Engineer: The target is primosomal replication protein N from Rhodocyclales: MPQGAENTVRIGGILVAREALRWTPARVPVLDLRIEHGSRQVEAEVEREVSCELAIRAVGAVAQQIEVVPLGTSILIEGFLGAKSAKNRNPVLHVRTFELLEGN

The starting nanobody is: EVQLVESGGGLVKPGGSLRLSCAASGFTLNIYFMAWFRQAPGKEREFVSAIRRDGSTSYADSVKGRFTISRDNAKNSLYLQMNSLRAEDTAVYYCAAWEFVSSGLFSAYWGQGTLVTVSS

Structure prediction before any mutation:
């Protein structure tokens, strides 16, 4: 029986903002970022352009790895959605892995 | 191939204004997202402002209310009107564009930059 398999997102975008690296009381590094996503999707057999901004959170070693990525870089993120906080129910994508995408 | 050329940088006193231009050439009809970034000496490149294909805009908090991004599709040009300039705005300003290539992929293009110096 699979455990927790129903919350996985893969999405690409342009890294447009990064907050300063911070630490939890347990000394776990946390980094909040934002990507700008754009793509062409087929929905109900019609092609359309879609876009959104997405809040990203990196926790642990991956926070330190993504911290050095320059703003403006195209990035592919795989992770899971959770609420920003107990009070703010807007989704944040938690990074499990990321891959840098290079243009021409 | 998309080429981006910035102009309009220079020396200006605090409180002054400058207008940066970015001329784009090449396959500009597929440009989805255009932006200004800046980099001060010894600092990381930072986001300034962006404009999307649908005309919607974004600004860094440090420039909101002072800077205005605009685009002229007929001239394939991007502009940044900078008002109420401060010493902290001193940087090389870069124009960047992301061309939509295929499903989920972008090609990124960067200009060479134009220097803005805000000094007494």
């Amino acid at each position: 029986m699979p455990q927790g398999a129903e919350n996985t997102v893969r999405i690409g975008g342009i890294l447009v903002a990064r907050e300063a690296l911070r630490w939890t009381p347990a000394r776990v590094p946390v980094l909040d970022l934002r990507i700008e996503h754009g793509s062409r999707q087929v929905e109900a057999e019609v092609e359309r352009e879609v876009s959104c901004e997405l809040a990203i959170r990196a926790v642990g070693a991956v926070a330190q790895q993504i911290e050095v990525v320059p703003l403006g870089t195209s990035i592919l993120i795989e992770g899971f959605l959770g609420a920003k906080s107990a009070k703010n129910r807007n989704p944040v994508l938690h990074v499990r892995t990321f891959e840098l995408l290079e243009g021409n | 191939e998309v080429q981006l050329v910035e102009s309009g940088g220079g020396l200006v006193k605090p409180g002054g204004s400058l207008r940066l231009s970015c001329a784009a050439s090449g396959f500009t009809l597929n440009i989805y997202f255009m932006a200004w970034f800046r980099q001060a000496p010894g600092k990381e490149r930072e986001f300034v402002s962006a404009i999307r294909r649908d005309g919607s805009t974004s600004y860094a908090d440090s420039v909101k209310g002072r800077f205005t991004i605009s685009r002229d599709n007929a001239k394939n040009s991007l502009y940044l009107q900078m008002n109420s300039l401060r010493a902290e705005d001193t940087a090389v300003y870069y124009c960047a564009a992301w061309e939509f290539v295929s499903s989920g992929l972008f090609s990124a293009y960067w200009g060479q930059g134009t220097l803005v110096t805000v000094s007494s």

Analyst: Every structure and binding outcome here is a computed prediction, not a laboratory measurement.

Engineer: What happens on changing the binder's tryptophan 98 to valine, in CDR3?

Analyst: That ranks far worse than the start. Trp98 rests against the target's Ile14 and Gly72 and hydrogen-bonds to the Gly72 backbone. With valine, no reliable binding arrangement emerges, perhaps because this surface needs a broad ring to cover it.

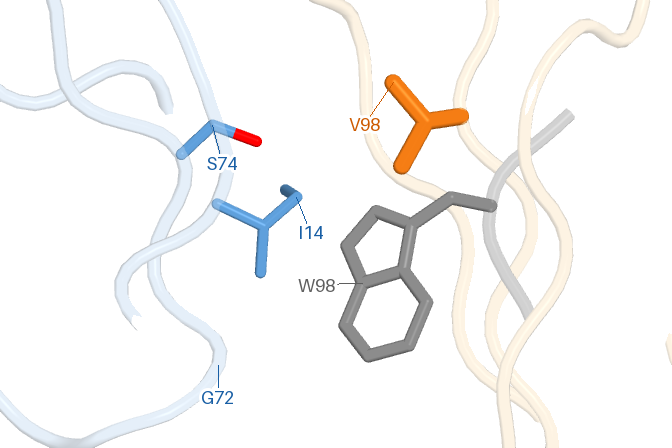
Tryptophan 98 to valine near target Ile14, Gly72 and Ser74, with the old side chain gray, the new one orange and target residues blue. These views use one predicted model apiece and draw its polar contacts as dashes; some don't hold up in repeat predictions, and the text doesn't count them.

Engineer: And tryptophan 98 to phenylalanine, with methionine 34 to serine in CDR1?

Analyst: This candidate ranks about the same, so the start remains the working design. Phe98 loses the hydrogen bond but still covers target Ile14 and Gly72, suggesting that the ring matters more. Neither residue at binder position 34 makes steady contact.

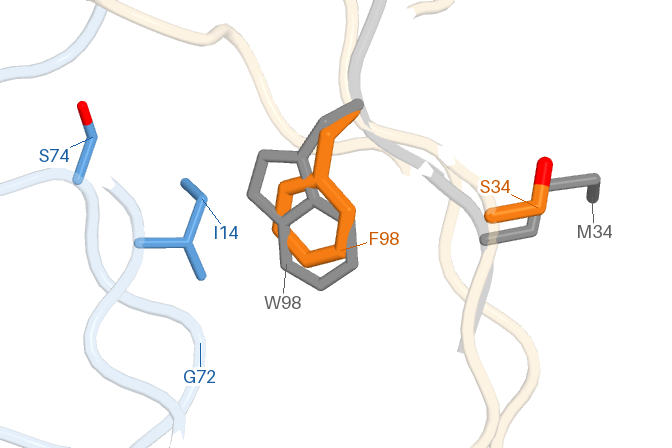
Tryptophan 98 to phenylalanine and methionine 34 to serine, with target Ile14, Gly72 and Ser74.

Engineer: What about phenylalanine 106 to tyrosine, in CDR3?

Analyst: It is predicted to improve binding and joins the working design. Phe106 lies against target Gly38. Tyr106 also reaches Gly13, Ile14 and Ser74, hydrogen-bonds to the Gly38 backbone, and bonds to Ser74 through its own backbone. The added hydroxyl probably anchors the ring.

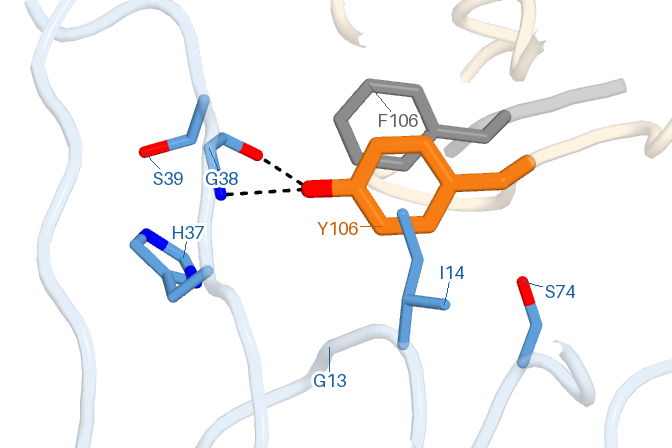
Phenylalanine 106 to tyrosine, with target Gly13, Ile14, Gly38 and Ser74.

Engineer: How does alanine 108 to glycine fare, in the same loop?

Analyst: It comes out about level, and alanine stays. Ala108's backbone hydrogen bond to target Asn104 disappears, and glycine makes no lasting contact, so that bond seems dispensable.

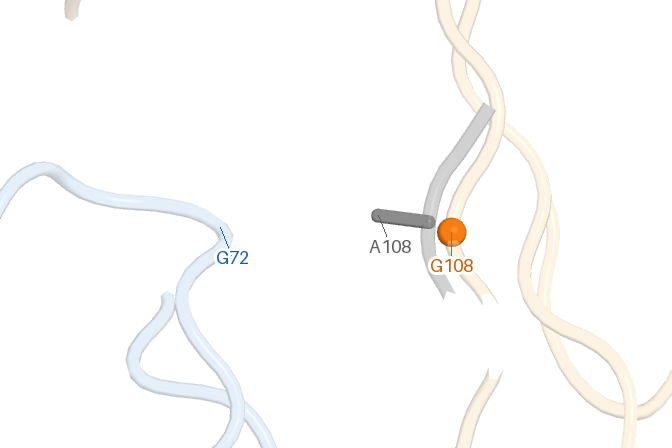
Alanine 108 to glycine, with target Gly72.

Engineer: And serine 103 to glycine, also in CDR3?

Analyst: This comes out ahead in the prediction and is carried forward. The serine has no steady contact, and glycine only grazes target Leu76. Elsewhere, binder Tyr32 gains contact with target Ser39, and binder Phe33 with His37 and Gly38, while Ala108 loses its bond. Glycine may let the loop settle differently, but its own contacts don't explain the gain.

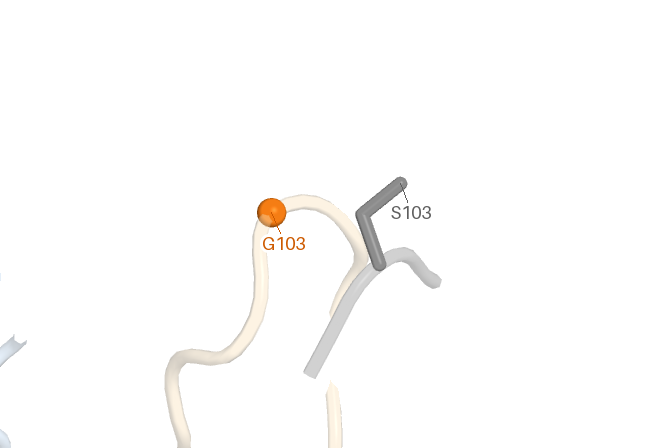
Serine 103 to glycine, with the old binder laid onto the new pose and no target residue near enough to draw.

Engineer: What does tyrosine 106 to aspartate do?

Analyst: It is computed to be strongly unfavorable. Aspartate merely brushes target Ser74, giving up both hydrogen bonds and the contacts with Gly13 and Ile14. A short, charged side chain appears ill suited to this uncharged patch.

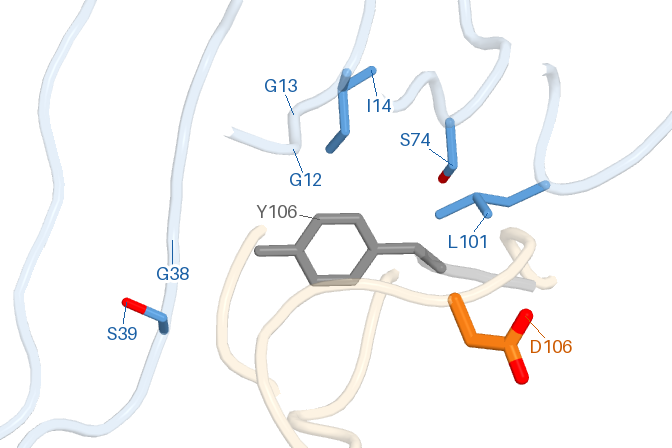
Tyrosine 106 to aspartate, with target Gly13, Ile14, Gly38 and Ser74.

Engineer: Suppose tryptophan 98 to phenylalanine comes with tyrosine 106 to phenylalanine?

Analyst: The pair ranks worse than the working design. Both rings still meet target Ile14, but the hydrogen bonds to the Gly72 and Gly38 backbones vanish, since phenylalanine has no side-chain donor. This candidate alone cannot apportion the loss.

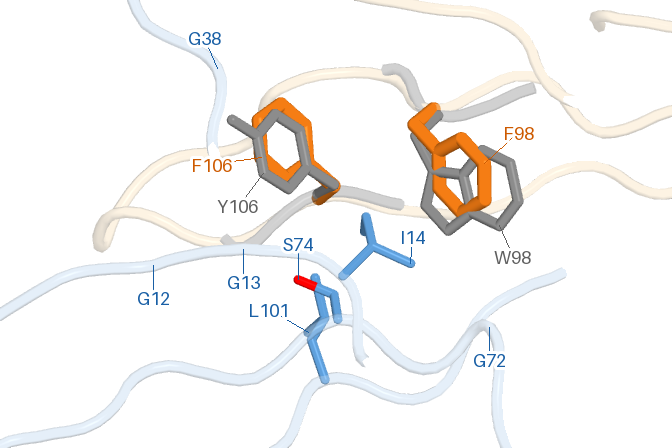
Tryptophan 98 to phenylalanine and tyrosine 106 to phenylalanine, with target Ile14, Gly38, Gly72 and Ser74.

Engineer: What about phenylalanine 33 to leucine in CDR1, with leucine 105 to arginine in CDR3?

Analyst: Together they are predicted to diminish binding. Leu33 keeps target Ile14 and Glu36 but loses His37 and Gly38. Leu105 nestles against target Ser74, Ile75, Leu76 and Leu101, whereas arginine only skims Leu101 and Glu102. A charge may suit that largely hydrophobic patch poorly, though either replacement could be responsible.

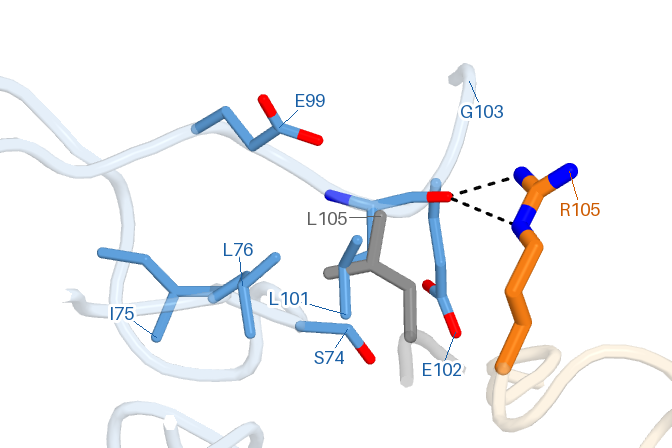
Leucine 105 to arginine, with target Ser74, Ile75, Leu76, Leu101 and Glu102.

Engineer: And tyrosine 106 to phenylalanine by itself?

Analyst: It comes out behind in the prediction. The ring now touches only target Gly38, and both hydrogen bonds are gone. Since only the hydroxyl is removed, this supports its role in positioning the ring.

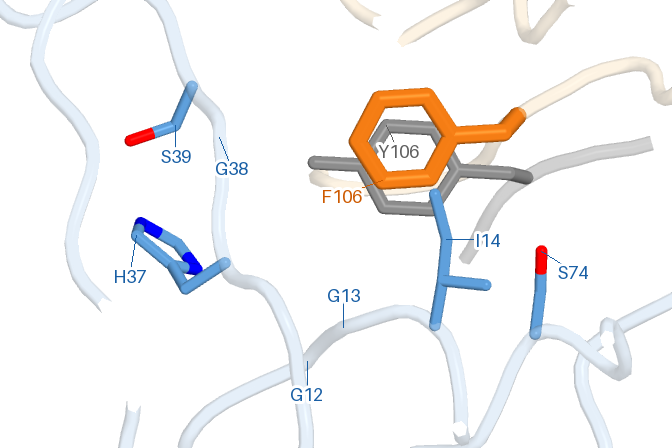
Tyrosine 106 to phenylalanine, with target Gly13, Ile14, Gly38 and Ser74.

Engineer: How about leucine 105 to histidine?

Analyst: The ranking is essentially unchanged, and leucine stays. Histidine keeps target Leu101 while losing Ser74, Ile75 and Leu76, so leucine's wider coverage apparently isn't essential.

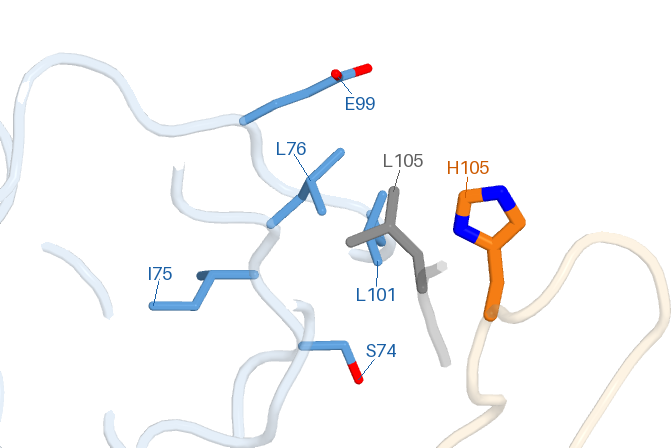
Leucine 105 to histidine, with target Ser74, Ile75, Leu76 and Leu101.

Engineer: What follows from serine 58 to valine in CDR2, plus alanine 108 to phenylalanine?

Analyst: That candidate ranks far worse, with no dependable placement on the target. In the working design, Ser58 hydrogen-bonds to target Glu36, and Ala108 lightly touches target Gly103 and Asn104. Valine lacks a hydroxyl and phenylalanine may crowd the interface, but their effects can't be separated here.

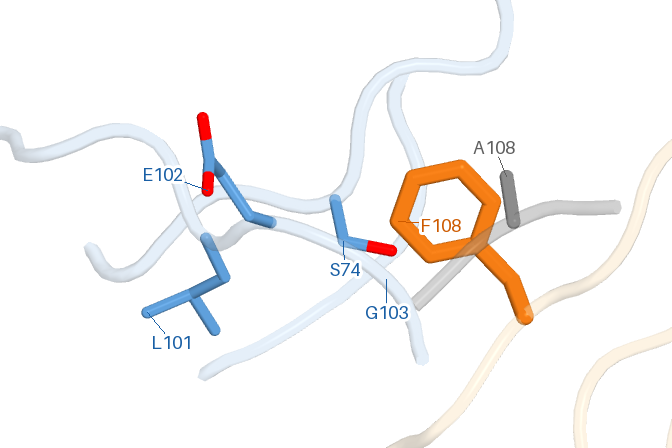
Alanine 108 to phenylalanine, with target Ser74, Leu101, Glu102 and Gly103.

Engineer: And alanine 108 to leucine alone?

Analyst: It is predicted to impair binding severely, again leaving no trustworthy arrangement. Since glycine is tolerated, the likely explanation is limited room beside the end of the target chain.

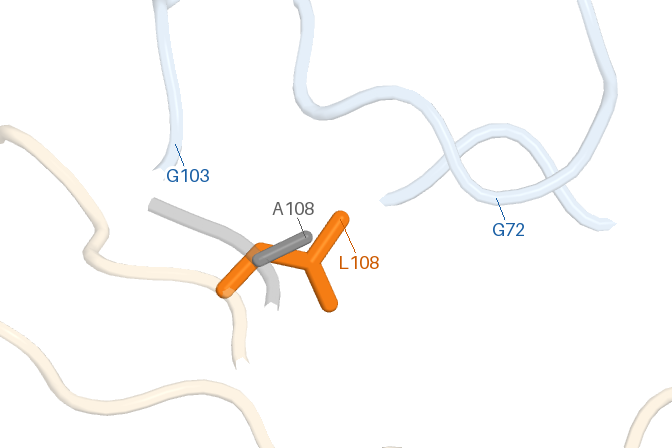
Alanine 108 to leucine, with target Gly72 and Gly103.

Engineer: What about arginine 52 to asparagine in CDR2, with tyrosine 106 to serine?

Analyst: The combination is computed to be unfavorable. Arg52's salt bridges to target Glu36 and Glu53 give way to a hydrogen bond with Ser51. Ser106 keeps only its backbone bond to target Ser74, and the binder shifts position. Losing the charge, the ring or both could account for it.

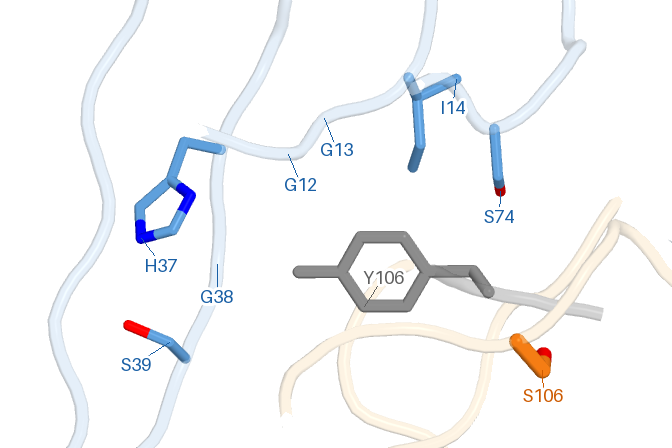
Tyrosine 106 to serine, with target Gly13, Ile14, Gly38 and Ser74.

Engineer: How does tyrosine 32 to serine fare, in CDR1?

Analyst: It ranks worse. Tyr32 lies along target Gly38, Ser39 and Arg40 and hydrogen-bonds to that arginine. Serine makes no stable contact, presumably being too short to reach.

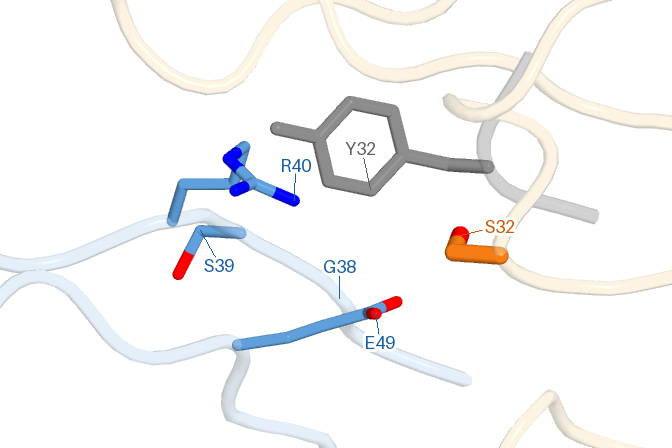
Tyrosine 32 to serine, with target Gly38, Ser39, Arg40 and Glu49.

Engineer: And arginine 52 to lysine, with serine 107 to tyrosine in CDR3?

Analyst: This pair is predicted to boost binding greatly, and both enter the working design. Lys52 keeps the salt bridge to target Glu36, loses the one to Glu53 and leans on Ser51, which also gains a hydrogen bond from binder Asp54. Tyr107 settles against target Gly103, which serine scarcely reaches. Better CDR2 fit and the added ring may both help, but neither replacement is isolated.

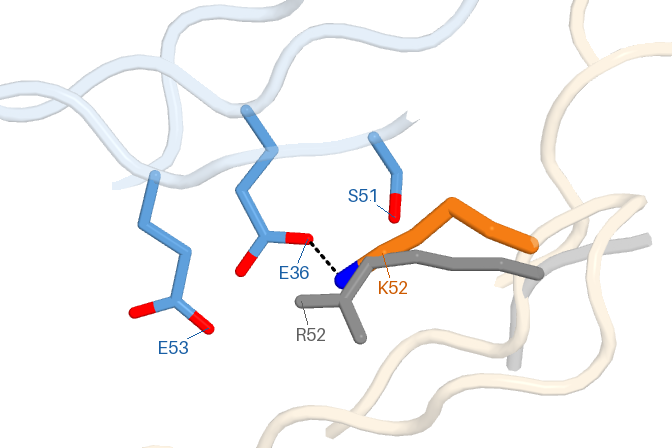
Arginine 52 to lysine, with target Glu36, Ser51 and Glu53.

Engineer: What does tyrosine 106 to asparagine do there?

Analyst: It comes out far behind in the prediction. Asparagine makes only glancing contact with target Gly13, Gly38, Ser74 and Glu102, and retains neither of tyrosine's hydrogen bonds. A polar group seems insufficient without the ring's reach and surface.

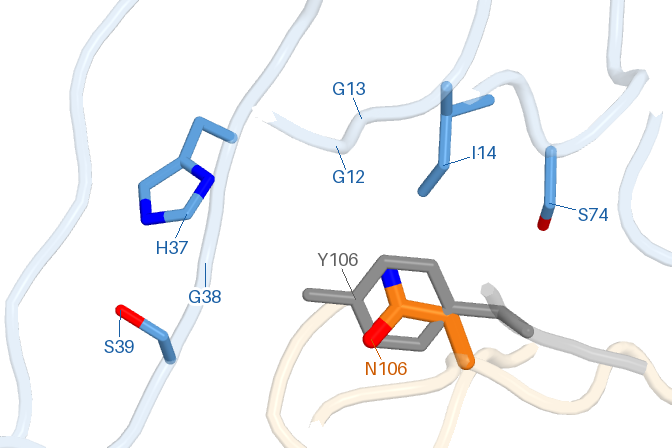
Tyrosine 106 to asparagine, with target Gly13, Ile14, Gly38 and Ser74.

Engineer: Which candidate ranks best overall?

Analyst: The one combining arginine 52 to lysine, serine 103 to glycine, phenylalanine 106 to tyrosine and serine 107 to tyrosine. It ranks far better than the start, with a confidently predicted interface.

Its sequence is: EVQLVESGGGLVKPGGSLRLSCAASGFTLNIYFMAWFRQAPGKEREFVSAIKRDGSTSYADSVKGRFTISRDNAKNSLYLQMNSLRAEDTAVYYCAAWEFVSGGLYYAYWGQGTLVTVSS

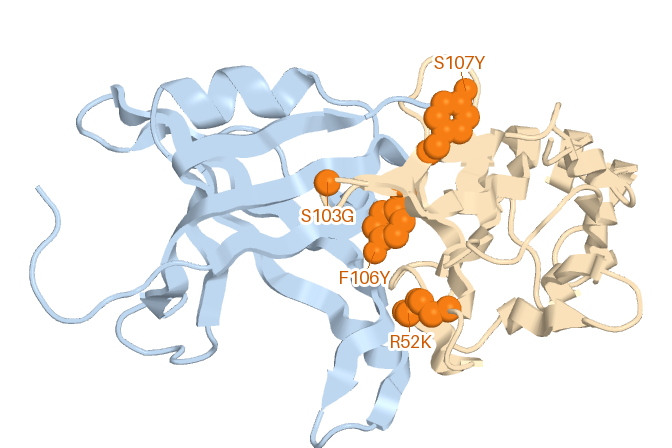
The whole final complex, with the target pale blue, the binder pale orange and side chains that differ from the start as orange spheres.

Engineer: So what does this target want from a binder?

Analyst: The predictions favor aromatic rings over the target's Ile14 and nearby glycines, whose lack of side chains leaves backbone accessible. The clearest preference is tyrosine at binder position 106, combining a ring with a hydrogen bond to the target's Gly38 backbone. Position 98 favors tryptophan, with phenylalanine tolerated in one setting, and position 32 favors tyrosine over serine. Binder Phe33 shares this surface, though its contribution isn't isolated.

Around that core, the favored binder has lysine at 52 and serine at 58 facing target Glu36, glycine at 103 and tyrosine at 107. Position 105 accepts leucine or histidine. Framework residues also take part, including Phe47 against target Val16 and Glu44 paired with target Arg18, but their importance is untested.

The predictions argue against short side chains at binder positions 32, 98 and 106, and against bulk at 108. Less certainly, because the evidence comes from paired replacements, they discourage arginine at 105 and removing the positive charge at 52.